Mutational analysis of a nanobody designed against a CdiI immunity protein domain

The target was a CdiI immunity protein domain-containing protein from Luteitalea sp., and the sequence used may represent a single domain of it. The site was a largely polar surface of helices and adjoining loops.

Target sequence: MRSRKARTQGKRRRAKPVLVAVFPELTQVLQGYLHEDFGIEHGSAHEAIAAYRADASDEERARFNREVGRFLRMVHGARISAIRRILARDFRSAWAPRSVAELRSVLFDREDESKSL

Starting nanobody (VHH) sequence: QVQLQESGGGLVQSGGSLRLSCAASRNISSFFSHGWYRQAPGNQRELVASIYKNGHTFYVDSVKGRFTISRDIAENTVYLQMNSLNPEDTAVYYCKGYAYDDWYFDDYWGKGTQVTVSS

Structure prediction before any mutation:
Amino acid sequence: MRSRKARTQGKRRRAKPVLVAVFPELTQVLQGYLHEDFGIEHGSAHEAIAAYRADASDEERARFNREVGRFLRMVHGARISAIRRILARDFRSAWAPRSVAELRSVLFDREDESKSL
Amino acid sequence: QVQLQESGGGLVQSGGSLRLSCAASRNISSFFSHGWYRQAPGNQRELVASIYKNGHTFYVDSVKGRFTISRDIAENTVYLQMNSLNPEDTAVYYCKGYAYDDWYFDDYWGKGTQVTVSS
């Protein structure tokens, strides 16, 4: 009966990535707002995240902020090339930040944090 | 299985208008966004306009002011009104739905409808 499980599960080729399960709100933002046309539609990654924050509820923004904090701690010290691979492969985002500074600036949305950058 | 079906293409003279429709087999409110794309022979498929679930719209510069994307939830249909058409608008036009499905967002494409603008 091994074939029945493989036969019916097209989702096997799209196996649940561990990071998608751990970062559900971040995943939806990275895919939904930072998709392959985000530069044309929003202008920049900053503007795409601003659009998300304008659309989101207080609870969604709070979850996103917590997940961003956790994500940034997880990748602390990693090279930007490794982070870009995680974003592309695990999160299926079209956004390829050029530096850790850009990564933090786009994702971390606090007035004091954005001003201190 | 999600299906999108375009209609309303055809031959029109320069300066004319057409309205494209995109009927969906699932509730269009369940999509994060819809888009219209076009592809002329020998070119890459390019974004024309998009509409988000919250009603925000986007247009590329070449169609801004001439094209209007809209949707009708009751008719479960997305529209592209194309005015002041010129020969450079000649292309196959595709409807795209973008929605969270399973673990990821997926693109759902229609088969396209030909728009031909004669001089």

Numbering runs sequentially along each chain and follows no antibody scheme. Target residues are identified as such; all other residues, and all mutations, belong to the nanobody. The structures were modelled, and whether a mutation strengthened, weakened or maintained binding was decided by computation, without measurement.

In the starting model, CDR2 and nearby framework residues faced target Asp37, Ile40, Glu41, His42 and Asp55. CDR1 lay against target Gly32 and Tyr33, while CDR3 extended over target Gln28 and Gln31 toward the basic N-terminal region. Each design was built on and compared with the reference, the best design up to that point, initially the starting nanobody.

The first design combined S50Y in CDR2 with Y104W in CDR3. Ser50 had hydrogen-bonded to target Glu41, and Tyr104 had rested against target Arg14, Pro17, Val20, Gln31 and Arg92. Predicted affinity fell sharply, and the reference was kept. No reliable binding arrangement emerged. Both substitutions added bulk at the interface, but their effects could not be separated.

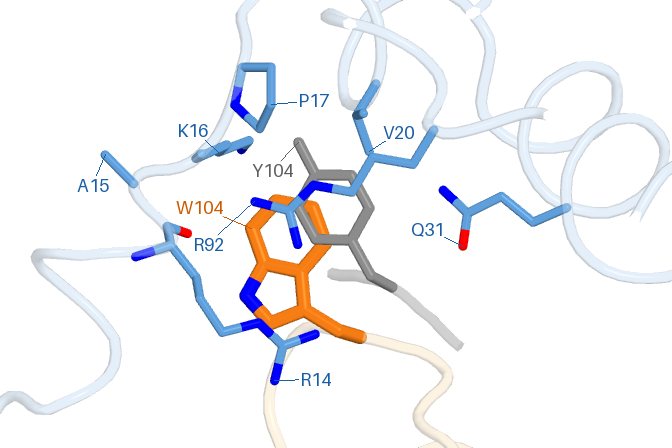
Y104W overlaid on the earlier pose near target Arg14, Pro17, Val20, Gln31 and Arg92, with the old side chain gray, the new one orange and target residues blue. In every panel, a dashed line is a polar contact in that particular model; only those that persist from model to model count as bonds in the text.

F32H changed the CDR1 phenylalanine that lay against target Gly32 and Tyr33. This design was a better predicted binder and became the reference. His32 kept the same neighbours, and Trp103 gained contact with target Ala21. A smaller, more polar ring may have suited the backbone exposed around a glycine, although the contacts offered no clear explanation.

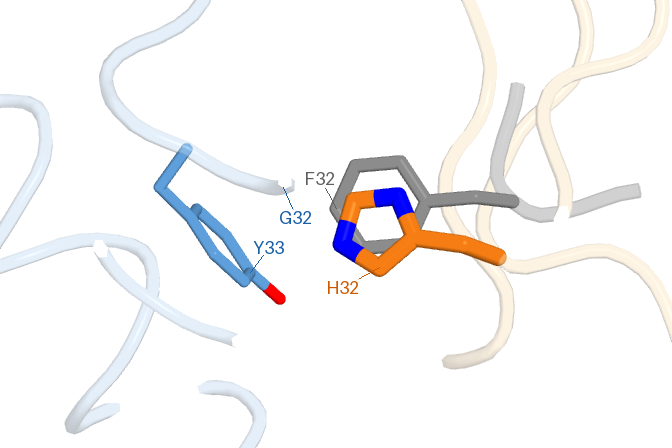
F32H beside target Gly32 and Tyr33.

In CDR3, F105L replaced a ring that contacted target Gln28, Gln31 and Gly32, at a position whose backbone hydrogen-bonded to target Gln31. The design was predicted to bind more weakly and was set aside. Leu105 retained only the interactions with target Gln31. The nanobody shifted, Lys96 formed a salt bridge with target Glu36, and Tyr98 lost its hydrogen bond to the backbone of target Gln31. In this setting, leucine apparently covered the helix less well.

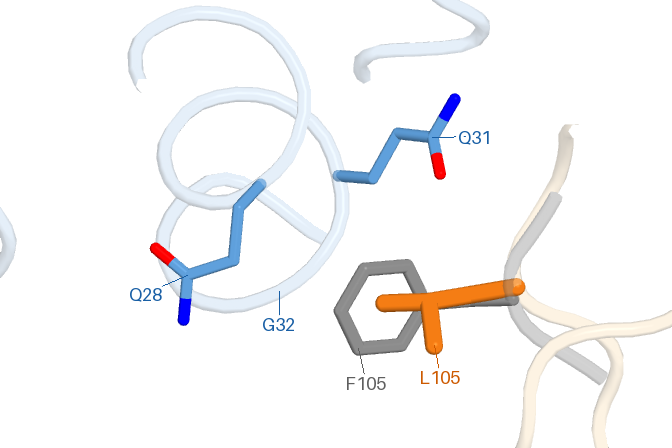
F105L with target Gln28, Gln31 and Gly32.

H32A reduced the ring lying on target Gly32 and Tyr33 to a methyl group. The result was a much poorer predicted binder, with no dependable placement on the target, and His32 was retained. Since both phenylalanine and histidine supported a complex, a ring was probably needed to fill the space left by the target's glycine.

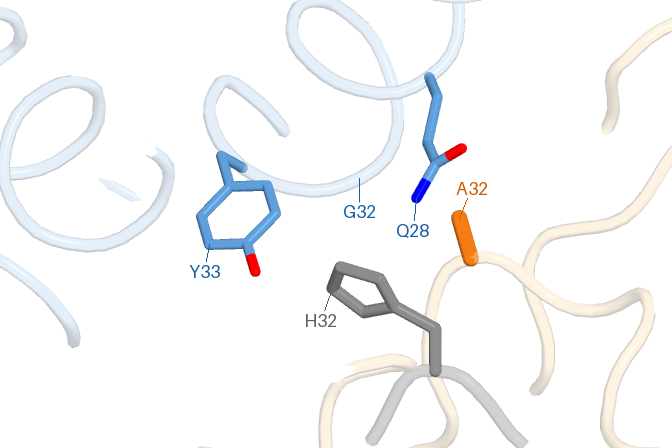
H32A near target Gln28, Gly32 and Tyr33.

S33R placed a long, positively charged side chain in CDR1, where serine had made no persistent contact. Predicted affinity rose, and the mutation was carried forward. Arg33 lay against target His35 and formed salt bridges with target Asp37 and Glu41, while Lys96 paired with target Glu36. Arginine evidently had the reach and charge to engage an acidic patch that serine had left unused.

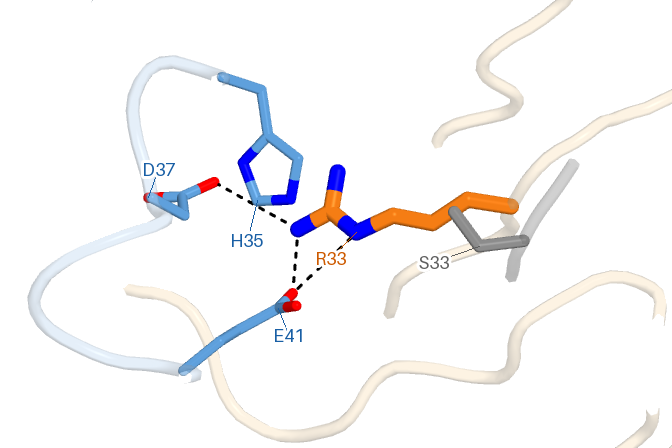
S33R with target His35, Asp37 and Glu41.

S50A removed the hydroxyl that hydrogen-bonded to target Glu41. The design was predicted to bind far more weakly and was discarded. Ala50 only grazed the glutamate. Because alanine adds no bulk, the loss pointed to the hydrogen bond itself: a carboxylate enclosed in an interface needs polar partners to replace the water it gives up.

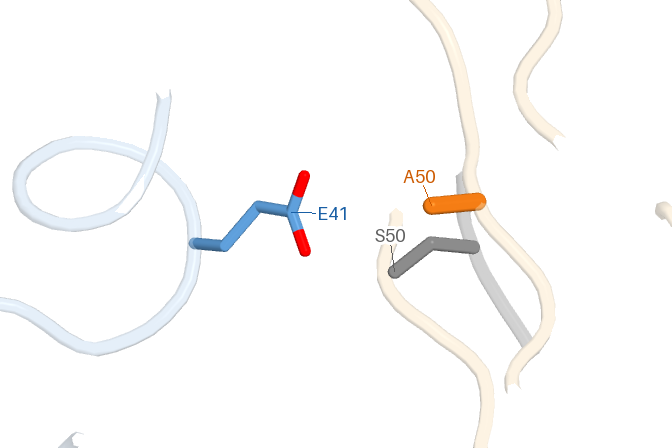
S50A next to target Glu41.

Y100F deleted the hydroxyl of a CDR3 tyrosine that rested on target Gln28. Predicted affinity fell, so the reference stood. Phe100 held no lasting contact, and the losses extended to the Arg33 salt bridge with target Asp37 and the packing of Tyr98 and Trp103 on target His35 and Ala21, respectively. The hydroxyl may have helped seat the loop, though it had no identified hydrogen bond in this reference.

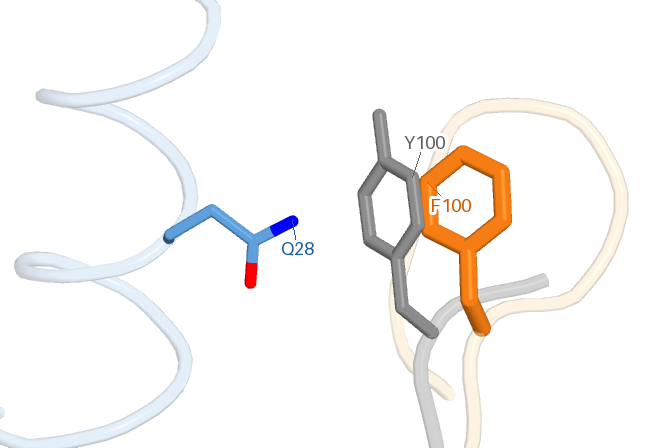
Y100F near target Gln28.

F105Q put a polar amide in place of the ring that spanned target Gln28, Gln31 and Gly32. This was a far poorer predicted binder and was not adopted. Gln105 merely brushed target Arg92 in an altered pose, and His32 moved from target Gly32 and Tyr33 to Gln28. New hydrogen bonds from Arg33 to target His35 and from Tyr98 to target Glu36 did not compensate. Position 105 appeared to need a hydrophobic side chain to hold CDR3 on the helix.

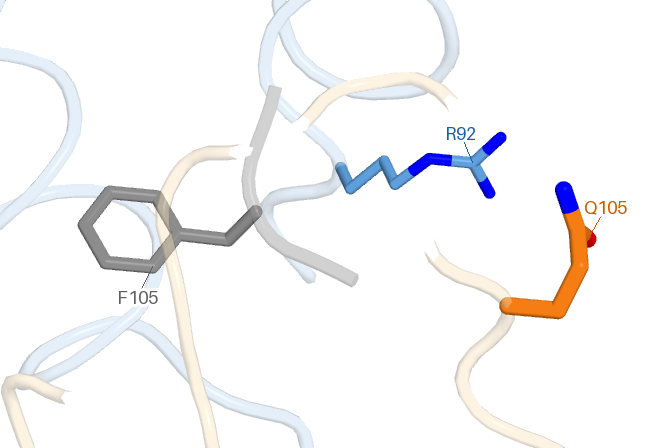
F105Q near target Arg92, with the old binder overlaid on the new pose.

The next design paired K96G with F105L, both in CDR3. Lys96 had formed a salt bridge with target Glu36, and Phe105 had covered target Gln28, Gln31 and Gly32. The pair was predicted to bind more tightly, and this design became the reference. Gly96 made no stable contact, while Leu105 kept the packing and backbone hydrogen bond with target Gln31. As the pose adjusted, Tyr100 gained a hydrogen bond to the backbone of target Gln28, Tyr98 lost its interactions with target Gln31 and His35, and Asp107 no longer sat near the like charge of target Glu36. Glycine may have let the loop settle around a leucine that had earlier been unfavorable. However, K96G was not tested alone and Arg33 had been added in the meantime, so neither mutation could be credited individually.

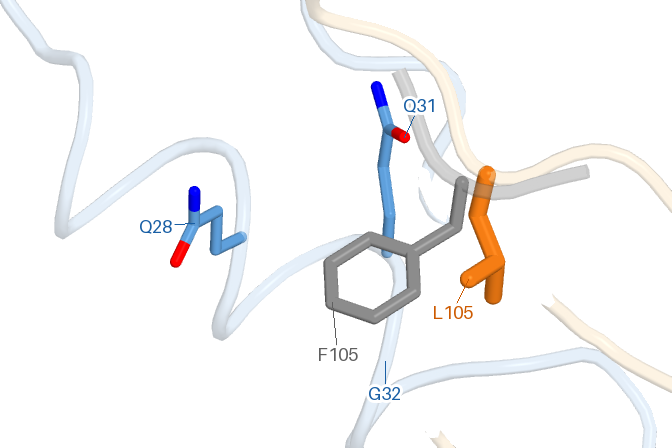
F105L with target Gln28, Gln31 and Gly32.

W103D and Y104Q together exchanged adjacent CDR3 aromatics for polar residues. Trp103 had contacted target Lys16 and Val20, and Tyr104 had contacted target Arg4, Pro17 and Arg92. The design was a poorer predicted binder and was dropped. In a shifted pose, Asp103 formed a salt bridge with target Lys16, and Gln104 packed against and hydrogen-bonded to target Arg92. These probably solvent-exposed interactions seemed not to repay the aromatic packing lost on target Pro17 and Val20.

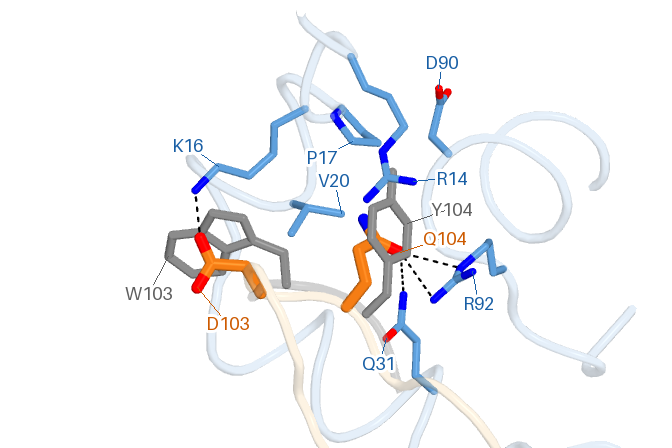
W103D and Y104Q near target Lys16, Pro17, Val20 and Arg92.

W103Y substituted a smaller aromatic for the tryptophan on target Lys16 and Val20. Predicted affinity was essentially unchanged, and the reference kept Trp103. Tyr103 lay on target Val20, Ala21 and Pro24, suggesting that either ring could cover this nonpolar patch.

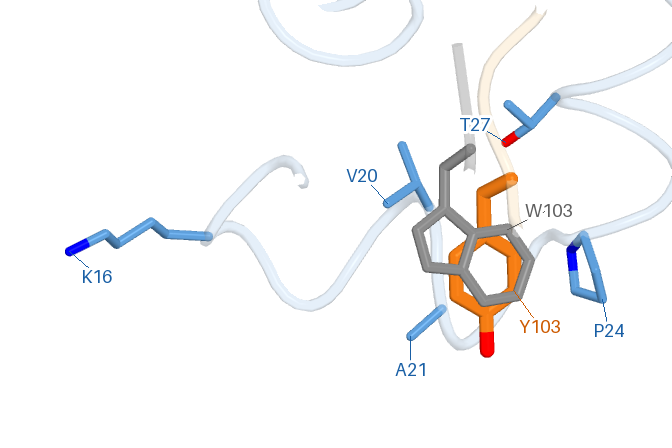
W103Y with target Lys16, Val20, Ala21 and Pro24.

N54G in CDR2 was then combined with Y100F. Asn54 had hydrogen-bonded to target Asp55, and Tyr100 had both contacted target Gln28 and hydrogen-bonded to its backbone. The design was predicted to bind more weakly, leaving the reference in place. Gly54 scarcely reached target Asp55, and Phe100 packed on target Gln28 and Gln31 without a hydrogen bond. Arg33 traded its salt bridges for a hydrogen bond to the backbone of target Gly32, and framework Tyr37 lost its bond to target Asp37. The result agreed with the earlier Y100F design, but the share due to N54G remained unknown.

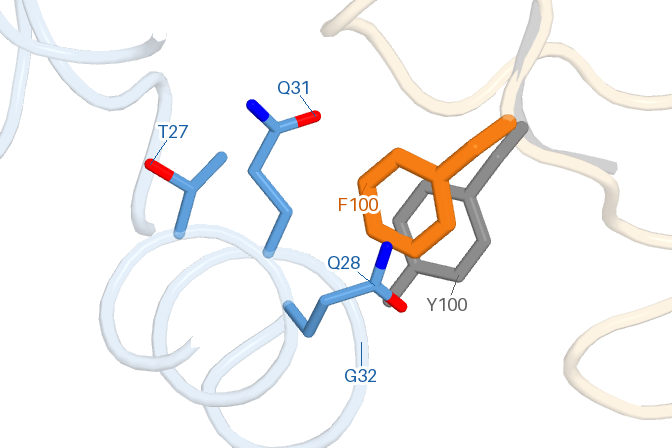
Y100F near target Gln28 and Gln31.

R33Y and Y52P altered CDR1 and CDR2 together. Arg33 had engaged target His35, Asp37 and Glu41, while Tyr52 had packed on target Tyr33 and Glu41 and hydrogen-bonded to target His35, Glu41 and His42. Predicted affinity dropped steeply, and neither mutation was kept. The model gave no trustworthy complex. The pair removed much of the polar network around target Glu41, and proline may also have distorted CDR2.

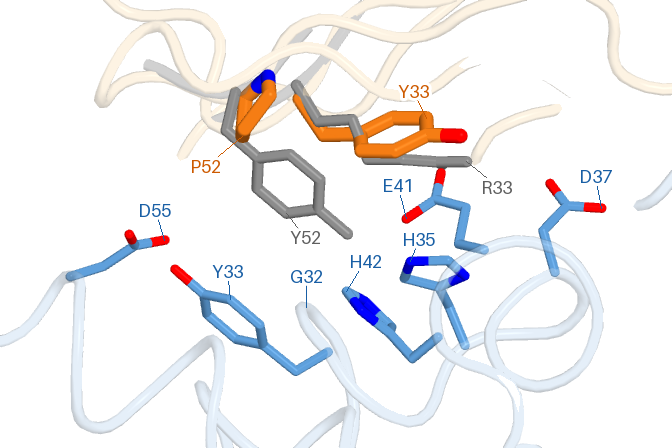
R33Y and Y52P overlaid on the earlier pose near target His35, Asp37, Glu41 and His42.

S50F introduced a phenyl ring at the serine bonded to target Glu41. The design was a much poorer predicted binder, lacking any well-defined pose, and was rejected. Like alanine, phenylalanine could not donate the hydrogen bond, and its bulk probably crowded the glutamate as well.

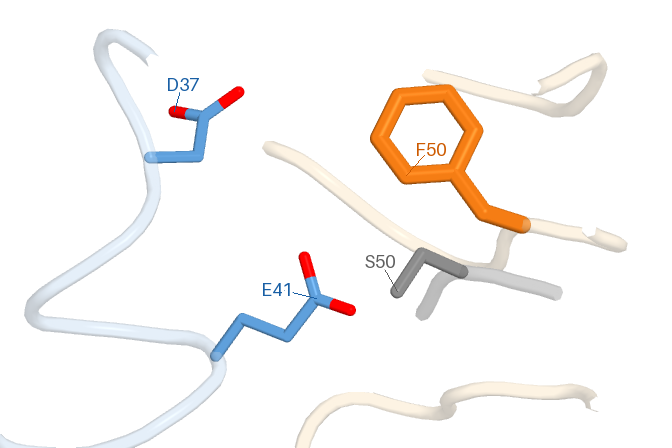
S50F beside target Asp37 and Glu41.

D106Q neutralized a CDR3 aspartate that formed a salt bridge with target Arg4. The design was predicted to bind about as tightly as the reference, which was retained. Gln106 had no consistent partner, so the bridge appeared to contribute little. The target's N-terminal region may be mobile, as Asp106 had paired with target Arg14 in the starting model.

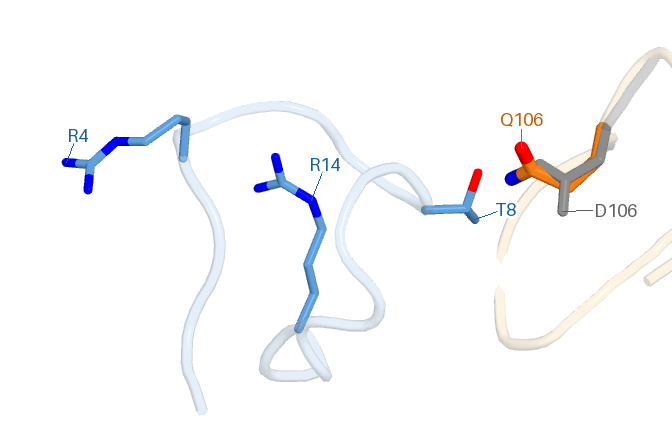
D106Q near target Arg4, Thr8 and Arg14.

R33Y on its own replaced the arginine that lay on target His35 and bridged to target Asp37 and Glu41. Predicted affinity fell greatly, and Arg33 stayed. No convincing complex was obtained, showing that this mutation could disrupt the modelled interface without Y52P. Serine had been tolerated here in earlier references, so a rigid ring probably fitted poorly, in addition to forfeiting the salt bridges.

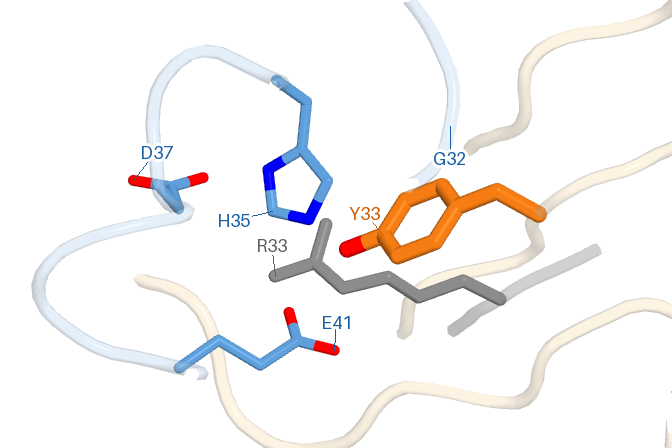
R33Y near target Gly32, His35, Asp37 and Glu41.

S50I was combined with D101S. Ser50 had hydrogen-bonded to target Glu41, whereas Asp101 in CDR3 had no regular partner in this reference. The design was predicted to bind much more weakly and was not pursued. Ile50 hardly touched target Glu41, and Ser101 remained unengaged. The pose moved, separating Tyr37 and Leu47 from target Asp37, and Tyr52 from target Tyr33. Given the other results at position 50, isoleucine was the likelier cause.

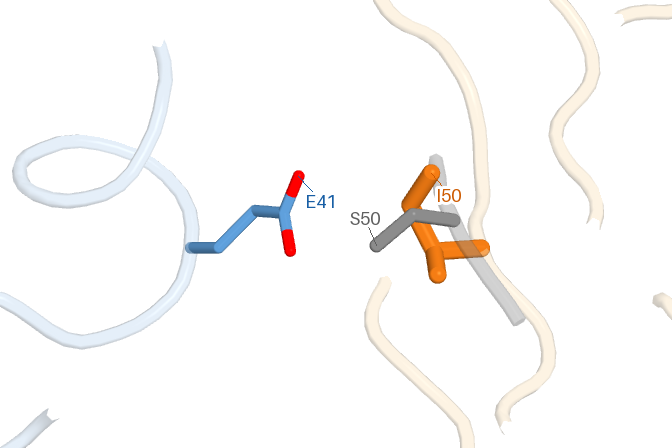
S50I next to target Glu41.

Y100R exchanged the tyrosine that contacted and hydrogen-bonded to target Gln28 for a flexible, charged residue. This gave a poorer predicted binder, and the reference was unchanged. Arg100 found no steady partner, although Tyr98, Tyr104 and Leu105 gained packing on target His35, Gln31 and Gln28, respectively. Together with Y100F, this suggested that the position benefited from both a ring and its hydroxyl.

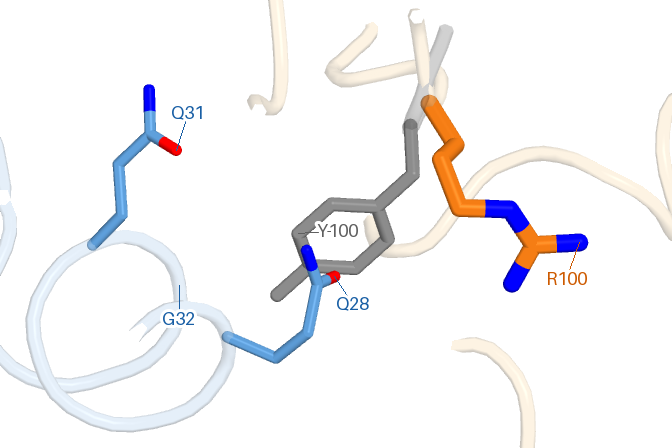
Y100R near target Gln28, Gln31 and Gly32.

D101W and D106E changed the unengaged Asp101 and the aspartate paired with target Arg4. Predicted affinity fell substantially, and the design was set aside. Trp101 made no sustained contact, and Glu106 lay against target Arg2. In the displaced pose, His32 left target Gly32 for Gln28, and Tyr100 lost its hydrogen bond to the target backbone. Since D106Q had been tolerated, the bulky tryptophan may have disturbed CDR3, but neither mutation was isolated.

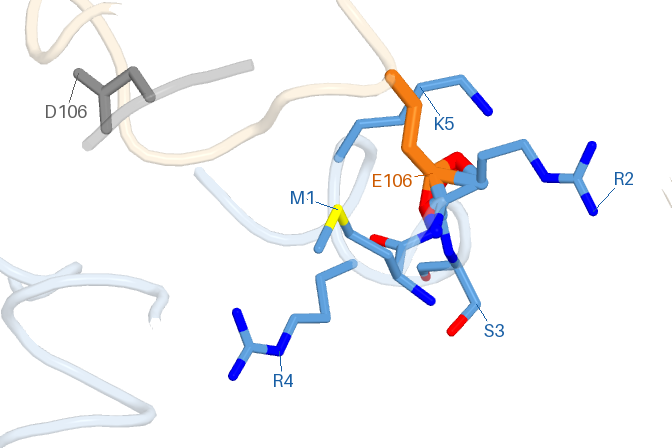
D106E near target Arg2 and Arg4, with the old binder overlaid on the new pose.

The best design overall carried F32H, S33R, K96G and F105L. It was a far better predicted binder than the starting nanobody, and its interface was modelled with confidence.

Final nanobody sequence: QVQLQESGGGLVQSGGSLRLSCAASRNISSFHRHGWYRQAPGNQRELVASIYKNGHTFYVDSVKGRFTISRDIAENTVYLQMNSLNPEDTAVYYCGGYAYDDWYLDDYWGKGTQVTVSS

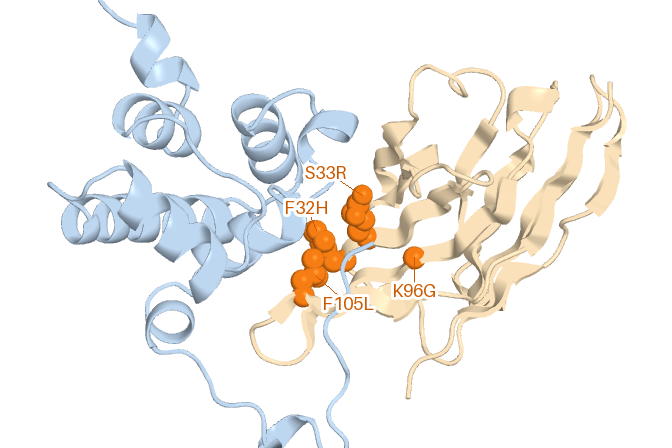
The final complex, with the target pale blue, the nanobody pale orange and side chains that differ from the start shown as orange spheres.

Overall, the predictions favored a close polar fit around target Asp37 and Glu41, with a small hydrogen-bond donor at position 50 and a long, positively charged side chain at position 33. Tyr37, Leu47, Tyr52 and Phe58 surrounded this patch, and Asn54 and His56 hydrogen-bonded to target Asp55, although none of these was tested singly. Along the helix bearing target Gln28 to Tyr33, the models preferred a ring at position 32, with histidine ahead of phenylalanine, tyrosine at 100, and a hydrophobic residue at 105, where leucine was favored only in the design that also had Gly96. Aromatics at 103 and 104 were preferred to a polar pair, while the charge at 106 was dispensable. The changes to avoid, by these predictions, were nonpolar or bulky residues at 50, tyrosine at 33, loss of the ring at 32 and a polar side chain at 105.